The target is the bacterial ribonuclease VapC.

Target sequence: MAVVDSGPLIAALNRADPHHRSCLEILTSLRHDVVVPALCVAEVAYLIGRRLGAEVEASFLAGLQALDVQGPSPEDWPPVAELVRRFADLPLGGTDASVVVLAERLEADHLVTLDRCHFSVVRPRGVEVLFPKRGG

Starting minibinder sequence: MKKENYERLKKLEKLAKKNGNPIMLFLVEIQFDFNEEDDDENLGDFYFDDEDVEFLIKILEKQ

Predicted structure:
């Protein structure tokens, strides 16, 4: 089971992204075992709506019915806040912190991300972080 | 949408449904709406080109 953050989702949708092809490849290889954090969905939807308009954003949102989208449970918010406080110097933002907490609670095997700056430093316990390669 | 691209997307959709791959199905289904927007209505690089479709067909045919 893998958790996928905003970066790889955006890259898979955007042919101009240097990680486009590698993100398509890794995402399709994961098959049934993908969870997308709800705060990451919000970021992608916002970007799509601003760049491409409401009709494209609506299509993206409708397509989410095929995916396993999960948000923080009530018990996740204190650990999310603690991570933001602990890594304020990076900084680690609330969305990235929520990805860490979700991946740990779900006991994910992998976290797929393009954000080496944050996720080389802040690693979810027991989770292997995968960084798709450039070249696509 | 060009006729050849539409037919390739339909083939890809059929393969994705047959393989039961949720992430692939998600990516393919939204492409029909992106590609139904005629000609350069600021979709830019947010649609699959022929190379993407051929790449994904190859992956699904091997699964």

All structures and changes in binding described here are computational predictions rather than experimental observations.

## Mutant 1: positions 22 and 55

The binder receives two swaps, P to L at position 22 and F to Q at position 55. P22, in its second helix, rests against target H32, while F55, in its third, lies against target R21 and E25. The pair is predicted to be neutral, and the starting design remains the baseline. L22 only grazes target R31, A66 and L67, and Q55 scarcely reaches its predecessor's partners. Binder D49 and E51 now engage target R21, which may compensate.

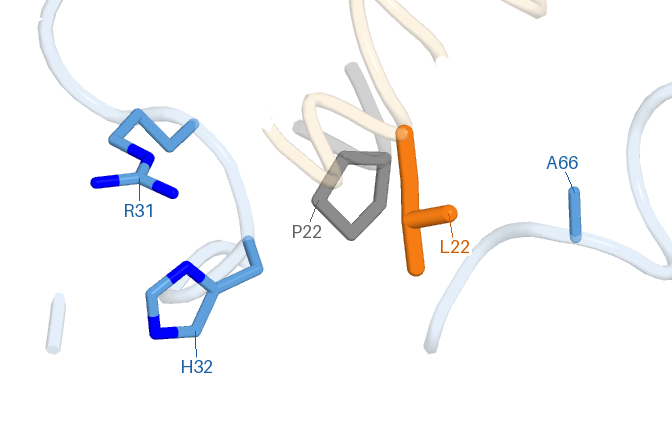
The P to L swap at position 22 is shown near target R31, H32 and A66, with the old side chain gray, the new one orange and target residues blue. Throughout, dashed lines are the polar contacts of just the one model drawn; the text follows the consensus of the predictions, so the two can differ.

## Mutant 2: position 23

The swap is I to L at position 23, where the binder's second helix meets target L27 and L67. Predicted affinity is essentially unchanged, and the baseline stays. Leucine keeps both partners and adds target V4, L9 and V34. This hydrophobic patch appears to accept either isomer, without rewarding the wider contact.

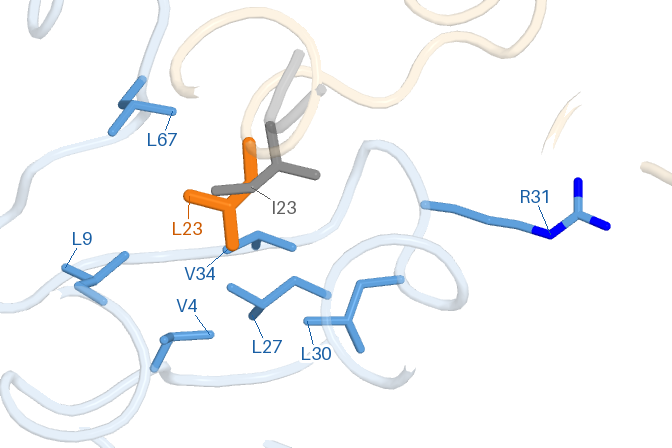
The I to L swap at position 23 is shown among target V4, L9, L27, L30, R31, V34 and L67.

## Mutant 3: position 16

This mutant changes A to F at position 16, in the binder's first helix, where alanine has no lasting contact with the target. The result is a large predicted gain, and the mutant becomes the baseline. F16 reaches target T28, probably covering surface that a methyl group cannot. Neighboring adjustments may contribute: binder I59 meets target E25 and binder E51 forms a salt bridge with target R21, although binder P22 leaves target H32.

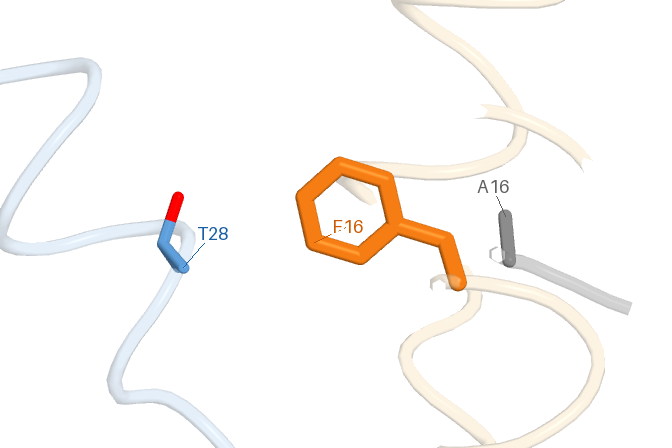
The A to F swap at position 16 is shown beside target T28.

## Mutant 4: positions 24 and 52

The swaps are M to Y at position 24 and D to Q at position 52. Binder M24 lies against target L27 and T28, while binder D52 contacts target R15, hydrogen-bonds to H20 and forms a salt bridge with R21. The combination is predicted to be strongly deleterious and is discarded. No reliable bound arrangement emerges. Removing an acid from a basic patch and forcing a rigid ring into methionine's place are both plausible causes.

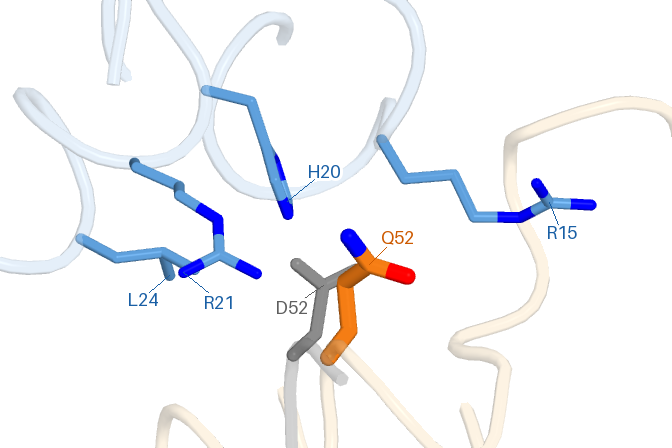
The D to Q swap at position 52 is shown with target R15, H20, R21 and L24.

## Mutant 5: position 55

Here the only swap is F to S at position 55, whose ring leans on target R21 in the baseline. Predicted affinity is lower, so phenylalanine stays. Serine hardly reaches that arginine, and binder I59 loses target E25, despite new contacts elsewhere. Since glutamine is tolerated in mutant 1, the position may need side-chain length more than aromaticity.

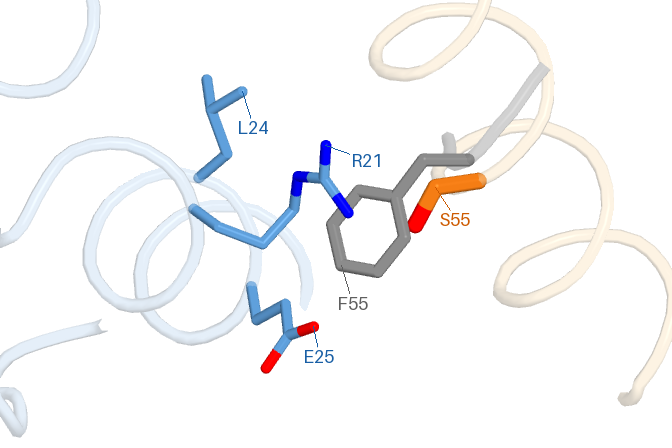
The F to S swap at position 55 is shown with target R21, L24 and E25.

## Mutant 6: position 46

In the loop before the binder's third helix, F to H at position 46 replaces a ring that contacts target L13, N14, R51 and L52. The swap is predicted to be harmless but is not adopted. Histidine retains only target N14 and L52, while the backbone of binder G44 gains a hydrogen bond to target R15. That bond may offset the reduced packing of a smaller, more polar ring.

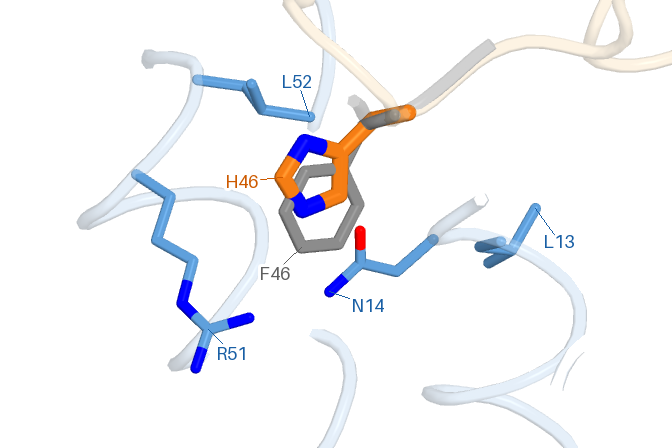
The F to H swap at position 46 is shown with target L13, N14, R51 and L52.

## Mutant 7: positions 23 and 56

This mutant combines I to H at position 23 with L to R at position 56. Binder I23 nestles among target V4, L9, L27 and L67, whereas binder L56 only brushes target L24 and T28. A large predicted loss follows, and the baseline stands. The binder can no longer be placed with confidence. Both swaps bring polar groups to largely nonpolar surfaces, where shedding water is likely costly, and either could be responsible.

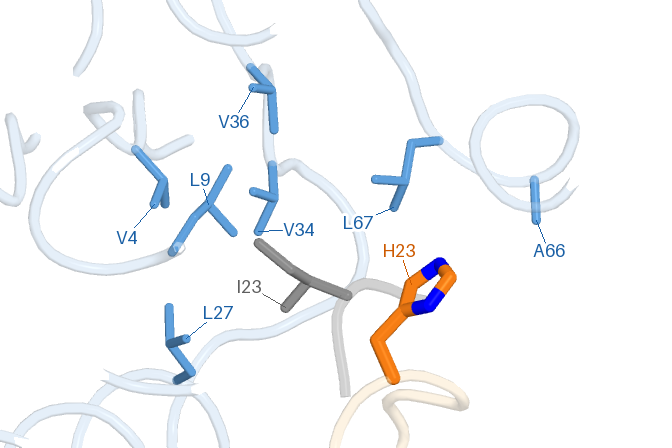
The I to H swap at position 23 is laid onto the baseline's pose, among target V4, L9, L27, V34, V36, A66 and L67.

## Mutant 8: positions 48 and 56

The swaps are F to W at position 48 and L to M at position 56. F48, in the binder's loop, sits against target L24, and binder L56 lightly touches target L24 and T28. Together they are predicted to be beneficial, and both enter the baseline. W48 keeps its leucine partner and hydrogen-bonds to the backbone of target A12, something a phenyl ring cannot do. The flexible M56 settles against target L24 and T28. The new bond, the closer fit or both may explain the result.

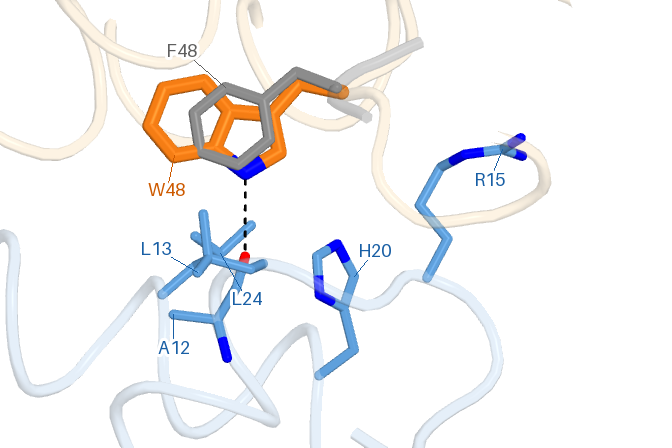
The F to W swap at position 48 is shown with target A12, L13, R15, H20 and L24.

## Mutant 9: positions 22 and 63

The binder acquires two acids, through P to D at position 22 and Q to E at position 63. Its P22 skims target A66 and L67, and its terminal Q63 hydrogen-bonds to target R31. Predicted affinity is much lower, and neither swap is kept. With no dependable model of the complex, contacts cannot explain why. Aspartate may be poorly suited to the edge of the hydrophobic patch, but its effect is not isolated.

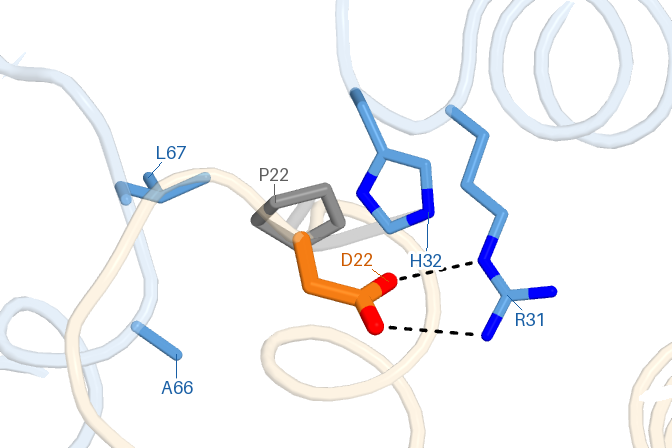
The P to D swap at position 22 is shown near target R31, H32, A66 and L67.

## Mutant 10: positions 16 and 56

This mutant pairs F to L at position 16 with M to Q at position 56. Both original binder residues contact target T28, and M56 also covers target L24. The pair is predicted to be harmful and is set aside. L16 makes no persistent contact, while Q56 hydrogen-bonds to target T28 but gives up target L24. The added bond apparently fails to repay the packing lost across both sites.

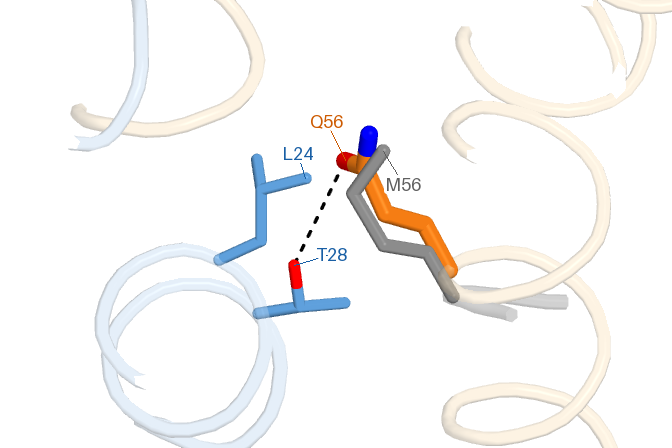
The M to Q swap at position 56 is shown beside target L24 and T28.

## Mutant 11: positions 34 and 46

The swaps are F to Q at position 34 and F to P at position 46. Binder F34 touches target V56, and binder F46 spans target L13, N14, R51 and L52. The outcome is a predicted loss, leaving the baseline unchanged. Q34 has no stable partner, P46 retains only target L52, and binder D45 loses target A16. Reduced hydrophobic coverage is a likely cause, although proline may also distort the loop.

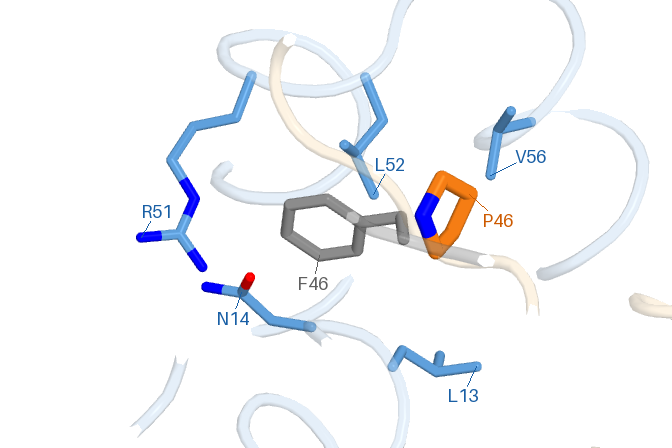
The F to P swap at position 46 is shown with target L13, N14, R51, L52 and V56.

## Mutant 12: positions 16 and 59

Here F to Q at position 16 accompanies I to H at position 59. Binder F16 and I59 both rest on target T28, with I59 also meeting target E25. The mutant is predicted to be strongly deleterious and is dropped. Q16 makes only glancing contact with the threonine, while H59 keeps it but loses the glutamate. As in mutant 10, the surface around target T28 seems to prefer large nonpolar partners, though neither swap can be blamed alone.

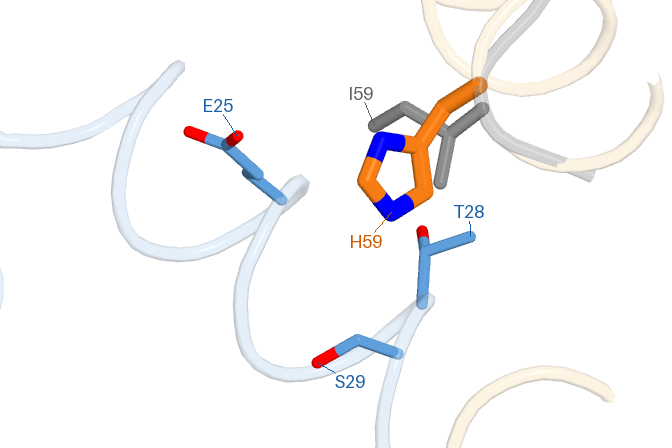
The I to H swap at position 59 is shown with target E25, T28 and S29.

## Mutant 13: positions 46 and 47

Adjacent binder loop residues change, F to W at position 46 and Y to S at position 47. F46 contacts target L13, N14, R51 and L52, and the backbone of Y47 hydrogen-bonds to target R15. Predicted affinity is higher, making this the new baseline. W46 trades target R51 for L47, plausibly burying more hydrophobic surface. S47 preserves the backbone bond, which needs no particular side chain. The separate contributions remain unknown.

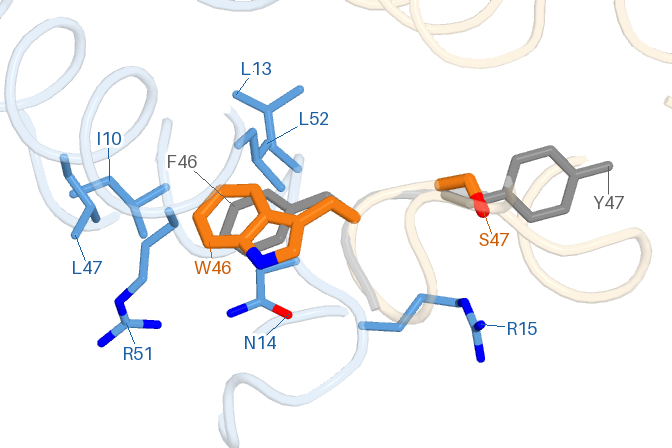
The swaps F to W at position 46 and Y to S at position 47 are shown with target I10, L13, N14, R15, L47, R51 and L52.

## Mutant 14: positions 33 and 63

The swaps are D to Q at position 33 and Q to S at position 63. Binder D33 sits against target S59, while binder Q63 now only grazes target T28, S29 and R31. The pair is predicted to be neutral and is not carried forward. Q33 maintains the serine contact and S63 has no regular partner, suggesting that neither the charge at 33 nor the terminal glutamine is essential.

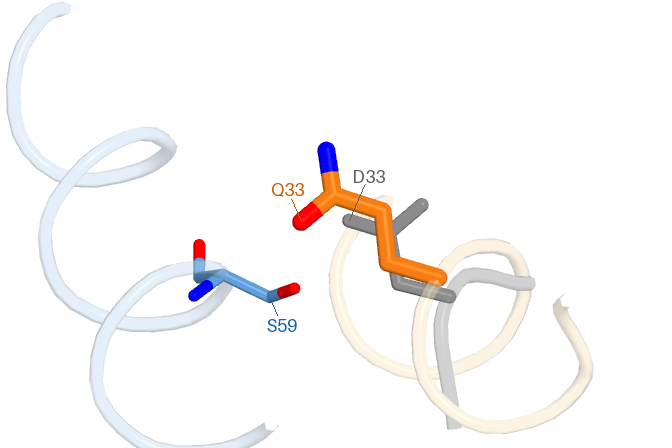
The D to Q swap at position 33 is shown beside target S59.

## Mutant 15: positions 22 and 30

The binder's second helix receives P to K at position 22 and I to F at position 30. P22 brushes target A66 and L67, and I30 contacts target F60. The swaps are predicted to be helpful, and both join the baseline. K22 stays as peripheral as proline, whereas F30 spans target L13 and V56. Binder D33 now hydrogen-bonds to target S59, which binder F34 also touches. The larger ring may better fill the space between target helices, although a contribution from lysine cannot be excluded.

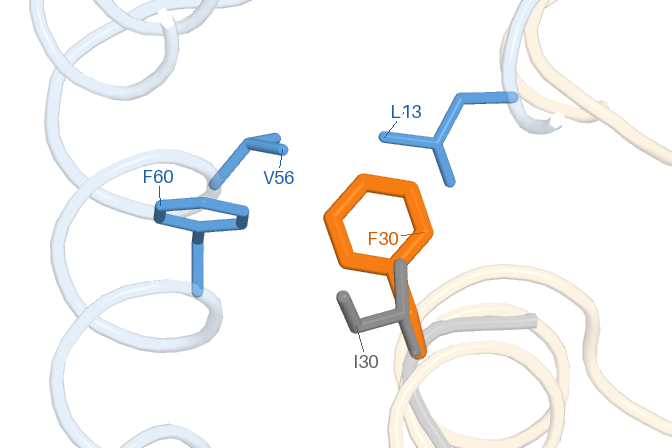
The I to F swap at position 30 is shown with target L13, V56 and F60.

## Mutant 16: positions 23 and 51

The swap of I to L at position 23 returns, alongside E to D at position 51. Binder I23 contacts target V4, L9 and V34, and binder E51 scarcely meets target R21. Predicted affinity is about the same, so the baseline holds. Leucine adds target L27 and L67, but binder N21 loses its hydrogen bond to the backbone of target T28, and these effects may cancel. D51 remains marginal.

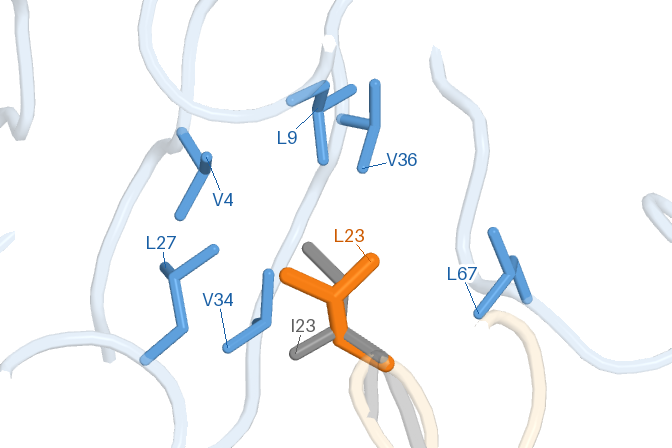
The I to L swap at position 23 is shown among target V4, L9, L27, V34, V36 and L67.

## Mutant 17: positions 49 and 60

This mutant carries D to S at position 49 and L to V at position 60. Binder D49 forms a salt bridge with target R15, and binder L60 lies against target T28. There is no clear predicted gain or loss, and the baseline is retained. Both smaller residues only skim their partners, while binder F30 gains target F60. The weakened contacts may be dispensable because other binder residues engage the same sites.

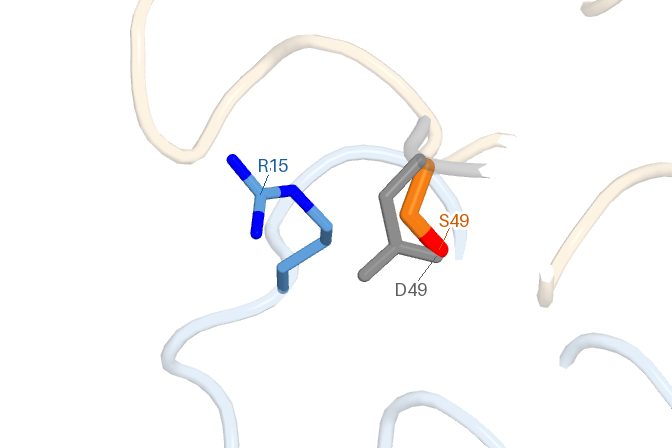
The D to S swap at position 49 is shown beside target R15.

## The resulting design and the target's preferences

The best design is mutant 15, whose predicted affinity is much higher than that of the starting binder. It carries F16, K22, F30, W46, S47, W48 and M56, and its interface is modelled with confidence.

Final sequence: MKKENYERLKKLEKLFKKNGNKIMLFLVEFQFDFNEEDDDENLGDWSWDDEDVEFMIKILEKQ

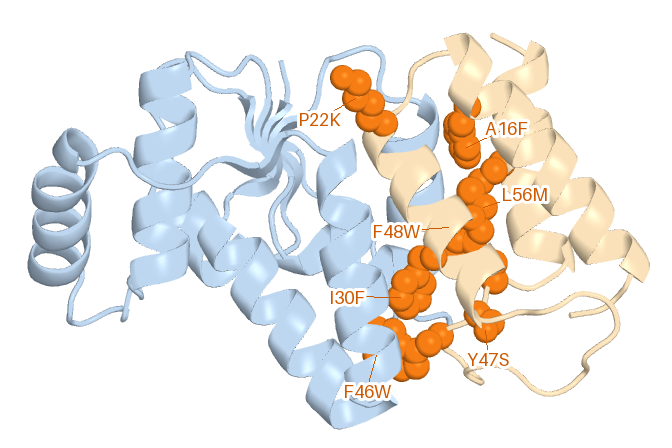
The final complex is shown with the target pale blue, the binder pale orange and side chains that differ from the start as orange spheres.

The predictions favor large nonpolar side chains along the target helix bearing L24 and T28. Phenylalanine at binder position 16 has the clearest support, as the only swap that brings a predicted gain on its own. Binder M56 and I59 are supported by paired swaps, and position 55 appears to need more reach than serine offers.

On the binder's second helix, the predictions favor isoleucine or leucine at 23 and aromatic rings at 30 and 34. Binder F26, never varied, covers target F60, G63, L64 and L67. In the binder's loop, the favored combinations place tryptophan at 46 and 48, while backbone hydrogen bonds hold target R15. Nearby, aspartate at binder position 52 complements target H20 and R21.

Binder positions 33, 47, 49, 51 and 60 appear more permissive. The predictions argue against polar replacements at binder positions 16, 23, 34, 56 and 59, proline at 46, tyrosine at 24 with glutamine at 52, and acids at both 22 and 63, although each of these cautions rests on swaps made in pairs.